# A nanobody against a bacterial plasmid stabilization protein

A helical phenylalanine marks this binding site, surrounded by other hydrophobic side chains and a mix of polar and charged ones. It belongs to the target, a plasmid stabilization system protein from Bacteria candidate phyla.

Target sequence: MKIVESHKFRKSFNSLDISVKRKTQKQFNLFLQNVFHPSLNTEKLEPKNKNIWSFRIDKNFRVIFTFTDKEKIYILDIGPHNIYKKIK

Starting nanobody: QVQLVESGGGLVQAGGSLRLSCAASGLSDNVLAMGWFRQAPGKEREFVAAIGLFDLITYADSVKGRFTISRDNSKNTQYLQMNSLKPEDTAVYYCAAKEYKPGIPPDVYNYWGQGTQVTVSS

Co-folded model of the target and the binder:
Amino acid sequence: MKIVESHKFRKSFNSLDISVKRKTQKQFNLFLQNVFHPSLNTEKLEPKNKNIWSFRIDKNFRVIFTFTDKEKIYILDIGPHNIYKKIK
Amino acid sequence: QVQLVESGGGLVQAGGSLRLSCAASGLSDNVLAMGWFRQAPGKEREFVAAIGLFDLITYADSVKGRFTISRDNSKNTQYLQMNSLKPEDTAVYYCAAKEYKPGIPPDVYNYWGQGTQVTVSS
């Protein structure tokens, strides 16, 4: 499985406090092992037909992503838990 | 086949500097981190510095401010600039990489170089 990061994700990640960056790296290590690792609380977001998913960094931050094919995951953004309200 | 080859070790006086290099070959696109560990005689191997996902850099507290990790993507080479060296920095320095593989815990460094000796005299 490969992850591909968007420009938006990298910009958002770079703006985070160092503590959140470290947690993000830790959670991505689990994500690459198992997208549905229990500590990630991975969920598909509404509306379901857009194929947008999230996983948890901590109680305040989420990553949103999409599956493009069986071998790739596009990382769309990282931000506060209500980030999904900004999805088209 | 993955290979990590360290170079740049040697003997240096306290207060001096060395630059270690690690040339990597055979690594896949699934690299989670690449960095440096060191082991002094009779001691456990300890973390020194690494570049992880999204270019996050981490240092051990004992080297912060003195060591700088960097990389040259065009050469698949990582560097450790060691300044203000102290006798307690004397160790074998190992380049290591953490690559995602099914069944390997994501916090385990699974590729190691042979090591390069750094000796800091007083």

All structures and binding outcomes here are computed, not measured. Numbering runs sequentially along each chain, without an antibody numbering scheme. Each round makes one substitution in the binder and compares it with the parent sequence, the best design so far.

## CDR2 and the target's Q25 helix

Round 1. Binder G52 only grazes target Q25. Is the G52H variant expected to bind worse?

Prediction: Yes, worse. No reliable pose emerges, so the contacts cannot explain the loss. The parent sequence stays.

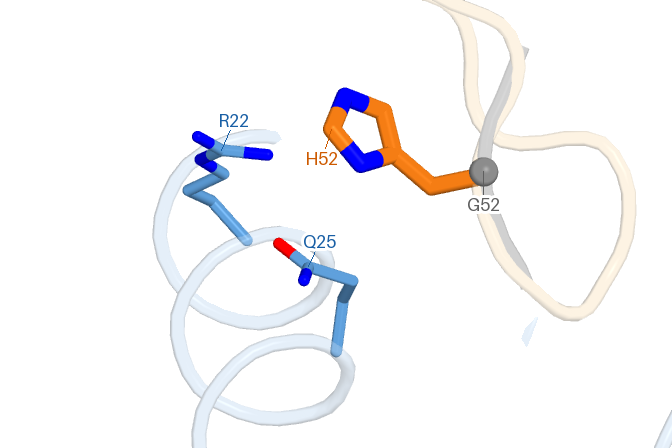
G52H near target R22 and Q25, with the old side chain in gray, the new one in orange and target residues in blue. In every panel, a dashed line is a polar contact in that particular model; the text goes by what most predictions agree on, which may be fewer bonds.

Round 2. Binder L56 rests against target K21, R22 and Q25. Might L56T be expected to bind more poorly?

Prediction: Yes, much more poorly, and the model cannot place the binder with confidence. Those target side chains have polar tips but hydrocarbon stems, which short, polar threonine probably covers less well than leucine.

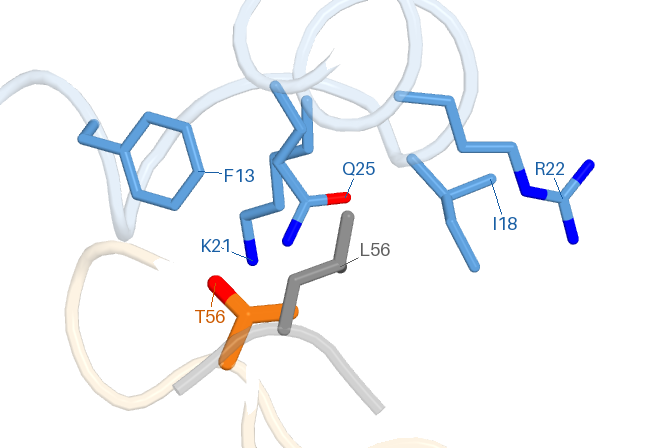
L56T with target F13, I18, K21, R22 and Q25.

## CDR3 beside target L32 and Q33

Round 3. Binder Y100 lies against target L32 and Q33. Does Y100A improve predicted binding?

Prediction: Yes, and it joins the parent sequence. Alanine only brushes target N29, L32 and Q33. Elsewhere, the binder's own L32 gains contact with target N29, while binder D29 loses its salt bridge to target K2. Removing the ring may let the binder settle closer to the helix.

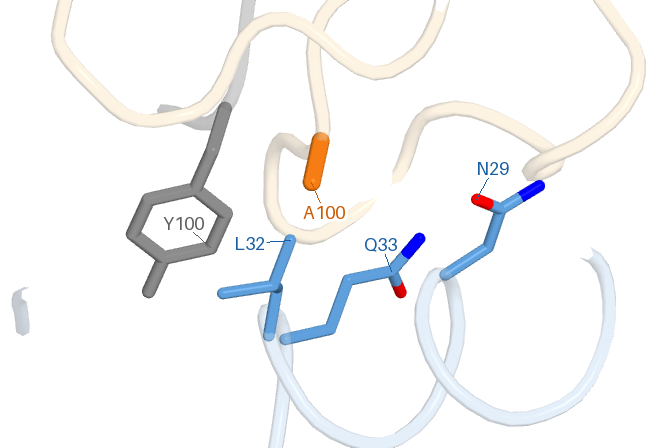
Y100A with target N29, L32 and Q33.

## CDR2 at target F28

Round 4. Binder L53 touches target F28 and makes a backbone hydrogen bond to target Q25. After L53Y, does the modelled binder attach better?

Prediction: No, far less well. The pose is uncertain, though a rigid aromatic ring may be too bulky for leucine's place.

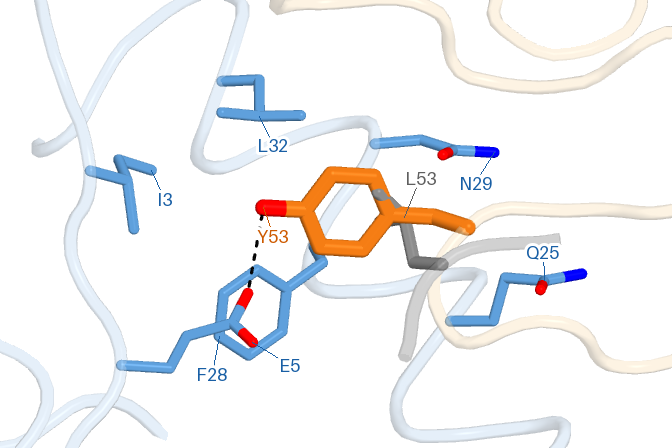
L53Y with target I3, E5, Q25, F28, N29 and L32.

Round 5. L53F replaces the same leucine, beside target F28 and Q25, with a ring lacking the hydroxyl. Is it predicted to bind worse?

Prediction: Yes, far worse. Phenylalanine keeps the hydrogen bond and touches target I3, F28 and L32, so lost contacts are not the explanation. Both rings fare badly, which suggests a problem of shape. Leucine stays.

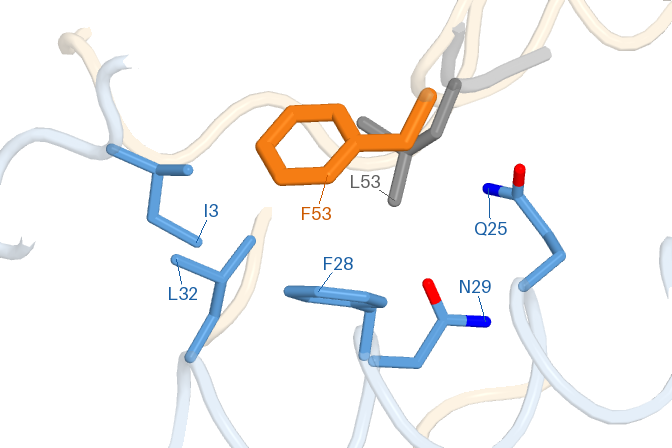
L53F with target I3, Q25, F28, N29 and L32.

## Along CDR3

Round 6. Binder Y109 has no lasting contact with the target. Might Y109W be expected to bind more poorly?

Prediction: No, binding should be similar. Tryptophan makes no consistent contact either, so its larger surface apparently goes unused. The parent sequence keeps tyrosine.

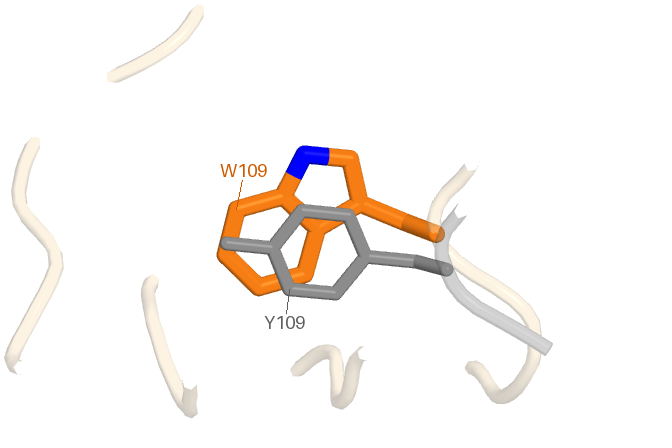
Y109W, with no target residue near enough to draw.

Round 7. Binder P106 sits against target N29 and makes a backbone hydrogen bond to it. Does P106T improve predicted binding?

Prediction: Yes, and it is carried forward alongside Y100A. Threonine gives up that bond but contacts target N29 and L30, and binder L32 now also meets target L32. Releasing proline's backbone constraint may let the loop fit the helix better.

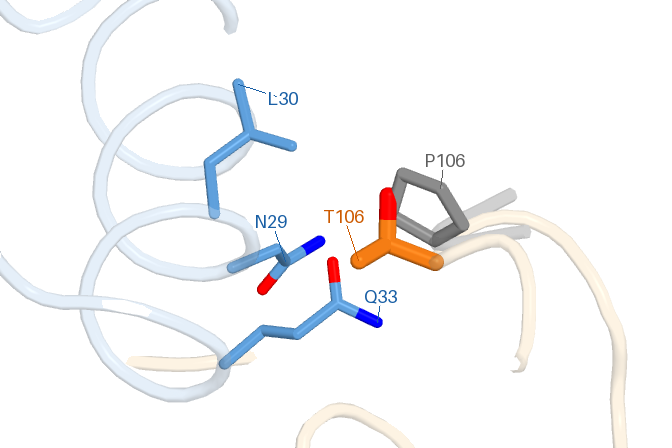
P106T with target N29, L30 and Q33.

## CDR2 at target R10

Round 8. Binder D55 forms a salt bridge with target R10. After D55N, does the modelled binder attach better?

Prediction: No, about as before. Neutral asparagine has no persistent target contact, so the salt bridge seems to add little, perhaps because water competes for the charges. Aspartate is retained.

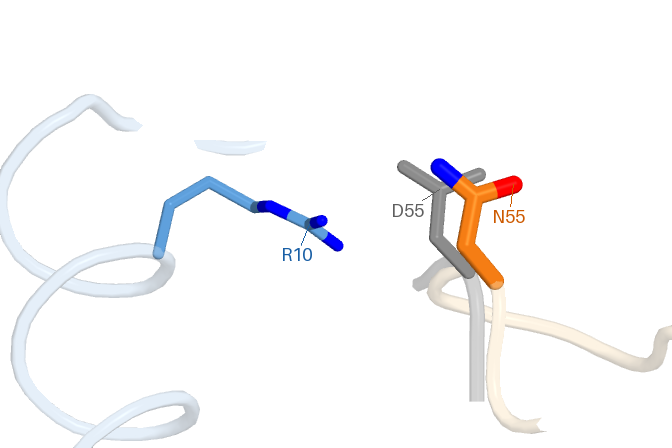
D55N with target R10.

## CDR3 and CDR1 around target L32

Round 9. In the current parent sequence, binder A100 nestles against target L32 and Q33. Is A100S predicted to bind worse?

Prediction: Yes, worse. Serine exchanges that packing for a hydrogen bond to the backbone of target Q33. Since alanine outperforms both serine and tyrosine, the spot seems to suit something small and nonpolar.

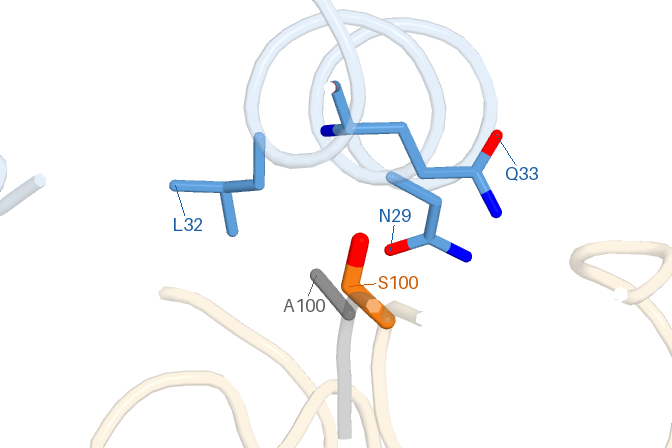
A100S with target N29, L32 and Q33.

Round 10. Binder L32, in CDR1, leans on target N29 and L32. Might L32N be expected to bind more poorly?

Prediction: Yes, poorer binding is expected. Asparagine hydrogen-bonds to target N29 but loses the packing. The new bond probably cannot repay the loss of a leucine-to-leucine contact.

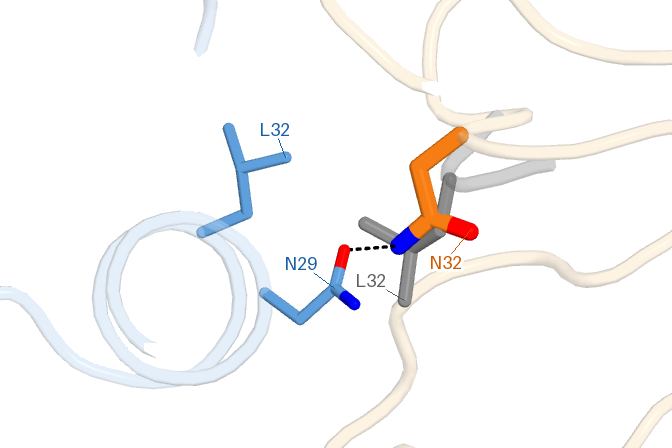
Binder L32N with target N29 and L32.

## CDR2 across the hydrophobic patch

Round 11. Binder L53 now touches target L32 as well as F28, and retains its backbone bond to target Q25. Does L53Y improve predicted binding in this setting?

Prediction: No, it is a large regression. Tyrosine keeps those contacts and adds a hydrogen bond to target E5. Neighboring binder F54, however, leaves target E5, meets target T24 and Q25, and gains a backbone bond to the latter. The extra bulk may push F54 out of its preferred seat.

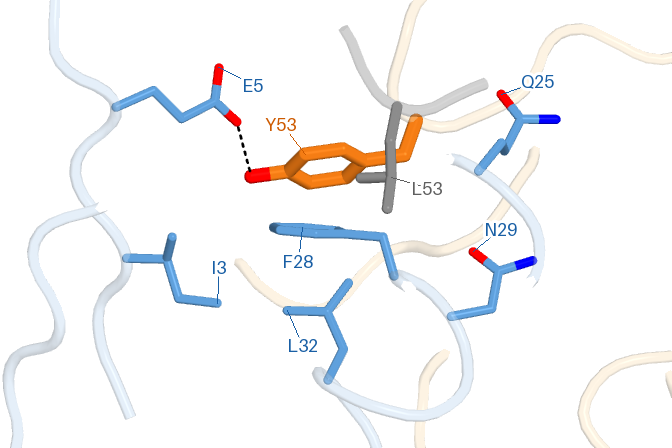
L53Y with target I3, E5, Q25, F28, N29 and L32.

Round 12. Binder F54 reaches across target I3, E5, F9, F13 and F28. After F54P, does the modelled binder attach better?

Prediction: No, far less well, with no trustworthy pose. Proline removes a ring suited to this aromatic cluster and also restricts the backbone. Either effect could be responsible.

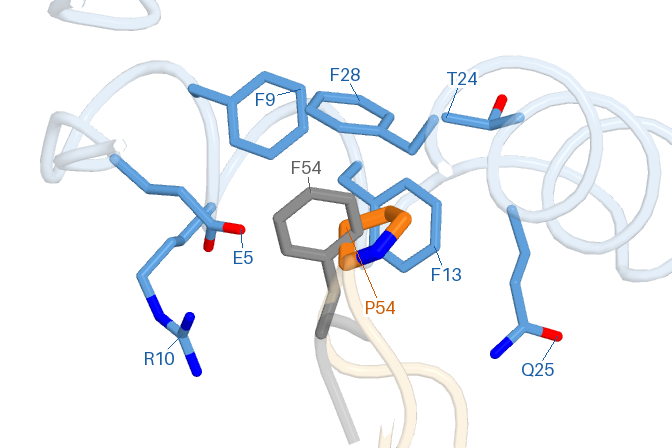
F54P with target E5, F9, R10, F13, T24, Q25 and F28.

Round 13. Binder L56 still covers target K21, R22 and Q25. Is L56G predicted to bind worse?

Prediction: Yes, far worse, and the binder's placement is uncertain. Glycine has no side chain to cover those residues. Like threonine, it points to a need for hydrophobic bulk here.

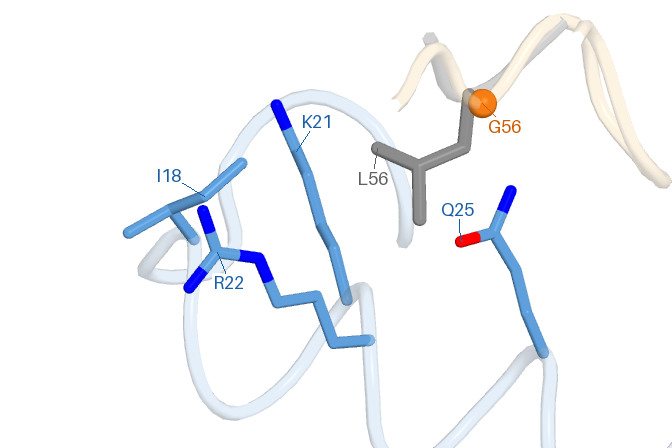
L56G with target I18, K21, R22 and Q25.

Round 14. L56F puts a ring where leucine meets target K21, R22 and Q25. Might it be expected to bind more poorly?

Prediction: No, binding should be similar. Phenylalanine holds all those contacts and extends to target F13 and I18. Either large hydrophobic residue seems sufficient, and the added reach brings no clear gain. Leucine remains in the parent sequence.

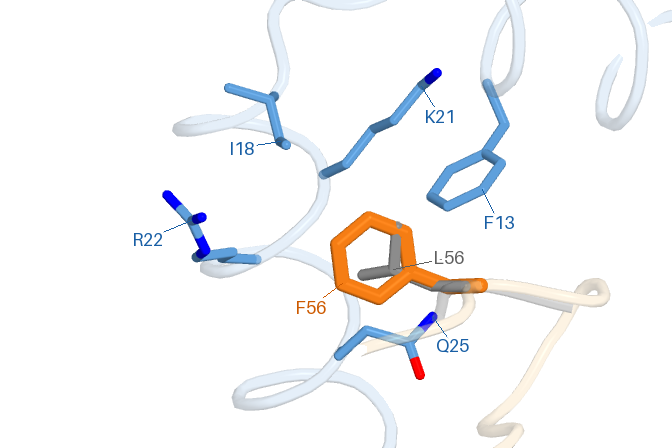
L56F with target F13, I18, K21, R22 and Q25.

## CDR3 and CDR1 near target N29 and Q33

Round 15. Binder K101 makes a backbone hydrogen bond to target Q33. Does K101N improve predicted binding?

Prediction: No, it is a regression, so lysine stays. Asparagine preserves the bond, leaving the loss unexplained by the contacts.

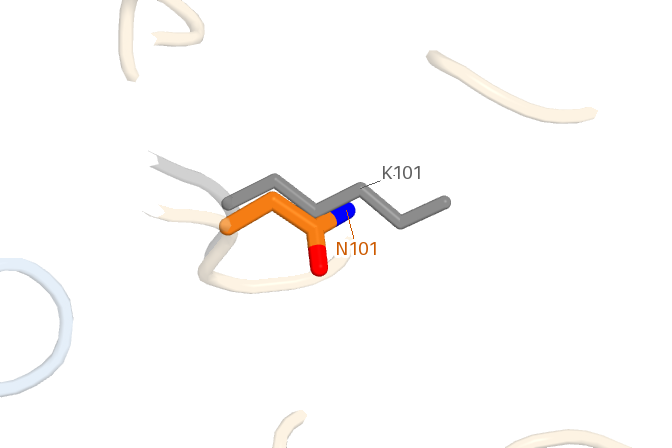
K101N, with no target residue near enough to draw.

Round 16. Binder L32 continues to rest on target N29 and L32. After L32Q, does the modelled binder attach better?

Prediction: No, less well. Glutamine touches target N29 and hydrogen-bonds to its backbone but, like asparagine, loses target L32. That leucine appears to need a nonpolar partner.

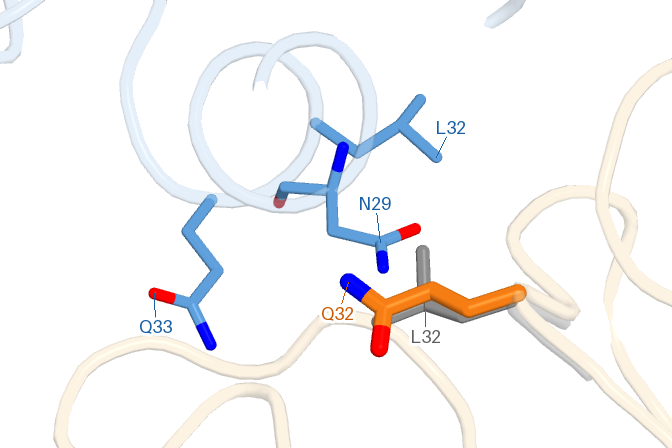
Binder L32Q with target N29, L32 and Q33.

## CDR2 around target Q25 and F28

Round 17. Binder L53 contacts target F28 and L32, with its backbone bonded to target Q25. Is L53F predicted to bind worse in the parent sequence carrying Y100A/P106T?

Prediction: Yes, far worse. Phenylalanine keeps the packing and loses the hydrogen bond. It does just as badly in round 5 with the bond intact, so an awkward fit of the ring is the likelier cause.

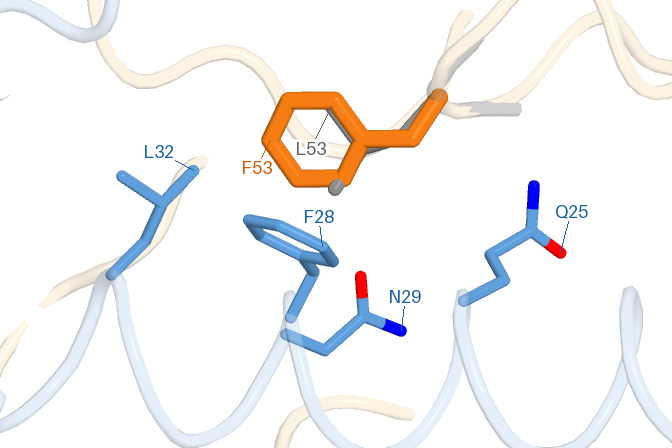
L53F with target Q25, F28, N29 and L32.

Round 18. Binder G52 still makes only glancing contact with target Q25. Might G52H be expected to bind more poorly alongside Y100A/P106T?

Prediction: No, it should bind better, and it enters the parent sequence. Histidine settles against target Q25, while binder L53 loses its backbone bond to that residue. The same substitution hurts in round 1, so the CDR3 changes may allow a pose that accommodates the ring. These rounds do not show whether one or both are needed.

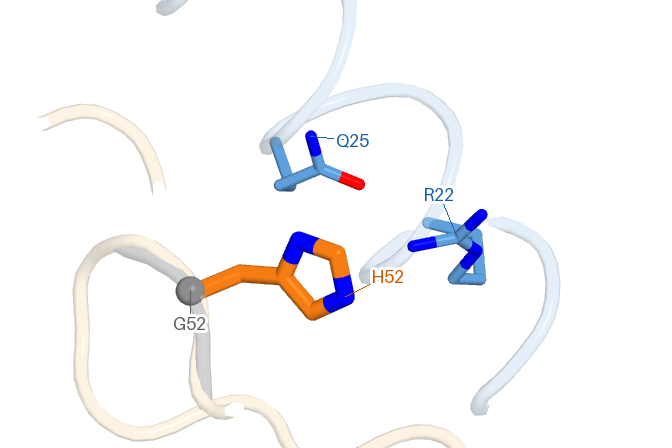
G52H with target R22 and Q25.

## The whole interface

The best design carries G52H/Y100A/P106T. Its modelled interface is confident, and it is predicted to bind far better than the starting nanobody.

Final sequence: QVQLVESGGGLVQAGGSLRLSCAASGLSDNVLAMGWFRQAPGKEREFVAAIHLFDLITYADSVKGRFTISRDNSKNTQYLQMNSLKPEDTAVYYCAAKEAKPGIPTDVYNYWGQGTQVTVSS

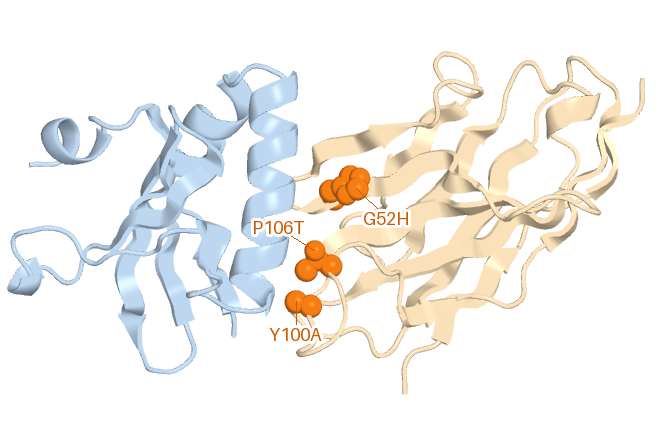
The final complex, with the target in pale blue, the binder in pale orange and side chains that differ from the start as orange spheres.

What does this target want from a binder? The predictions favor a hydrophobic CDR2 core. Binder F54 spans the patch around target F9, F13 and F28, and binder L53 meets target F28 and L32. Binder position 56 needs a large nonpolar side chain, leucine or phenylalanine, over target K21, R22 and Q25.

Further along the helix, around target N29 to Q33, the predictions favor leucine at binder position 32, alanine at 100, lysine at 101 and threonine at 106. Histidine at binder position 52 is favored only with the altered CDR3. The charge of binder D55 and the choice of tyrosine or tryptophan at 109 seem to matter little.

In the binder, the predictions argue against aromatic rings at 53, proline at 54, small residues at 56, tyrosine at 100 and asparagine at 101. They also disfavor polar replacements at 32 and 100, where new hydrogen bonds do not appear to make up for lost nonpolar packing.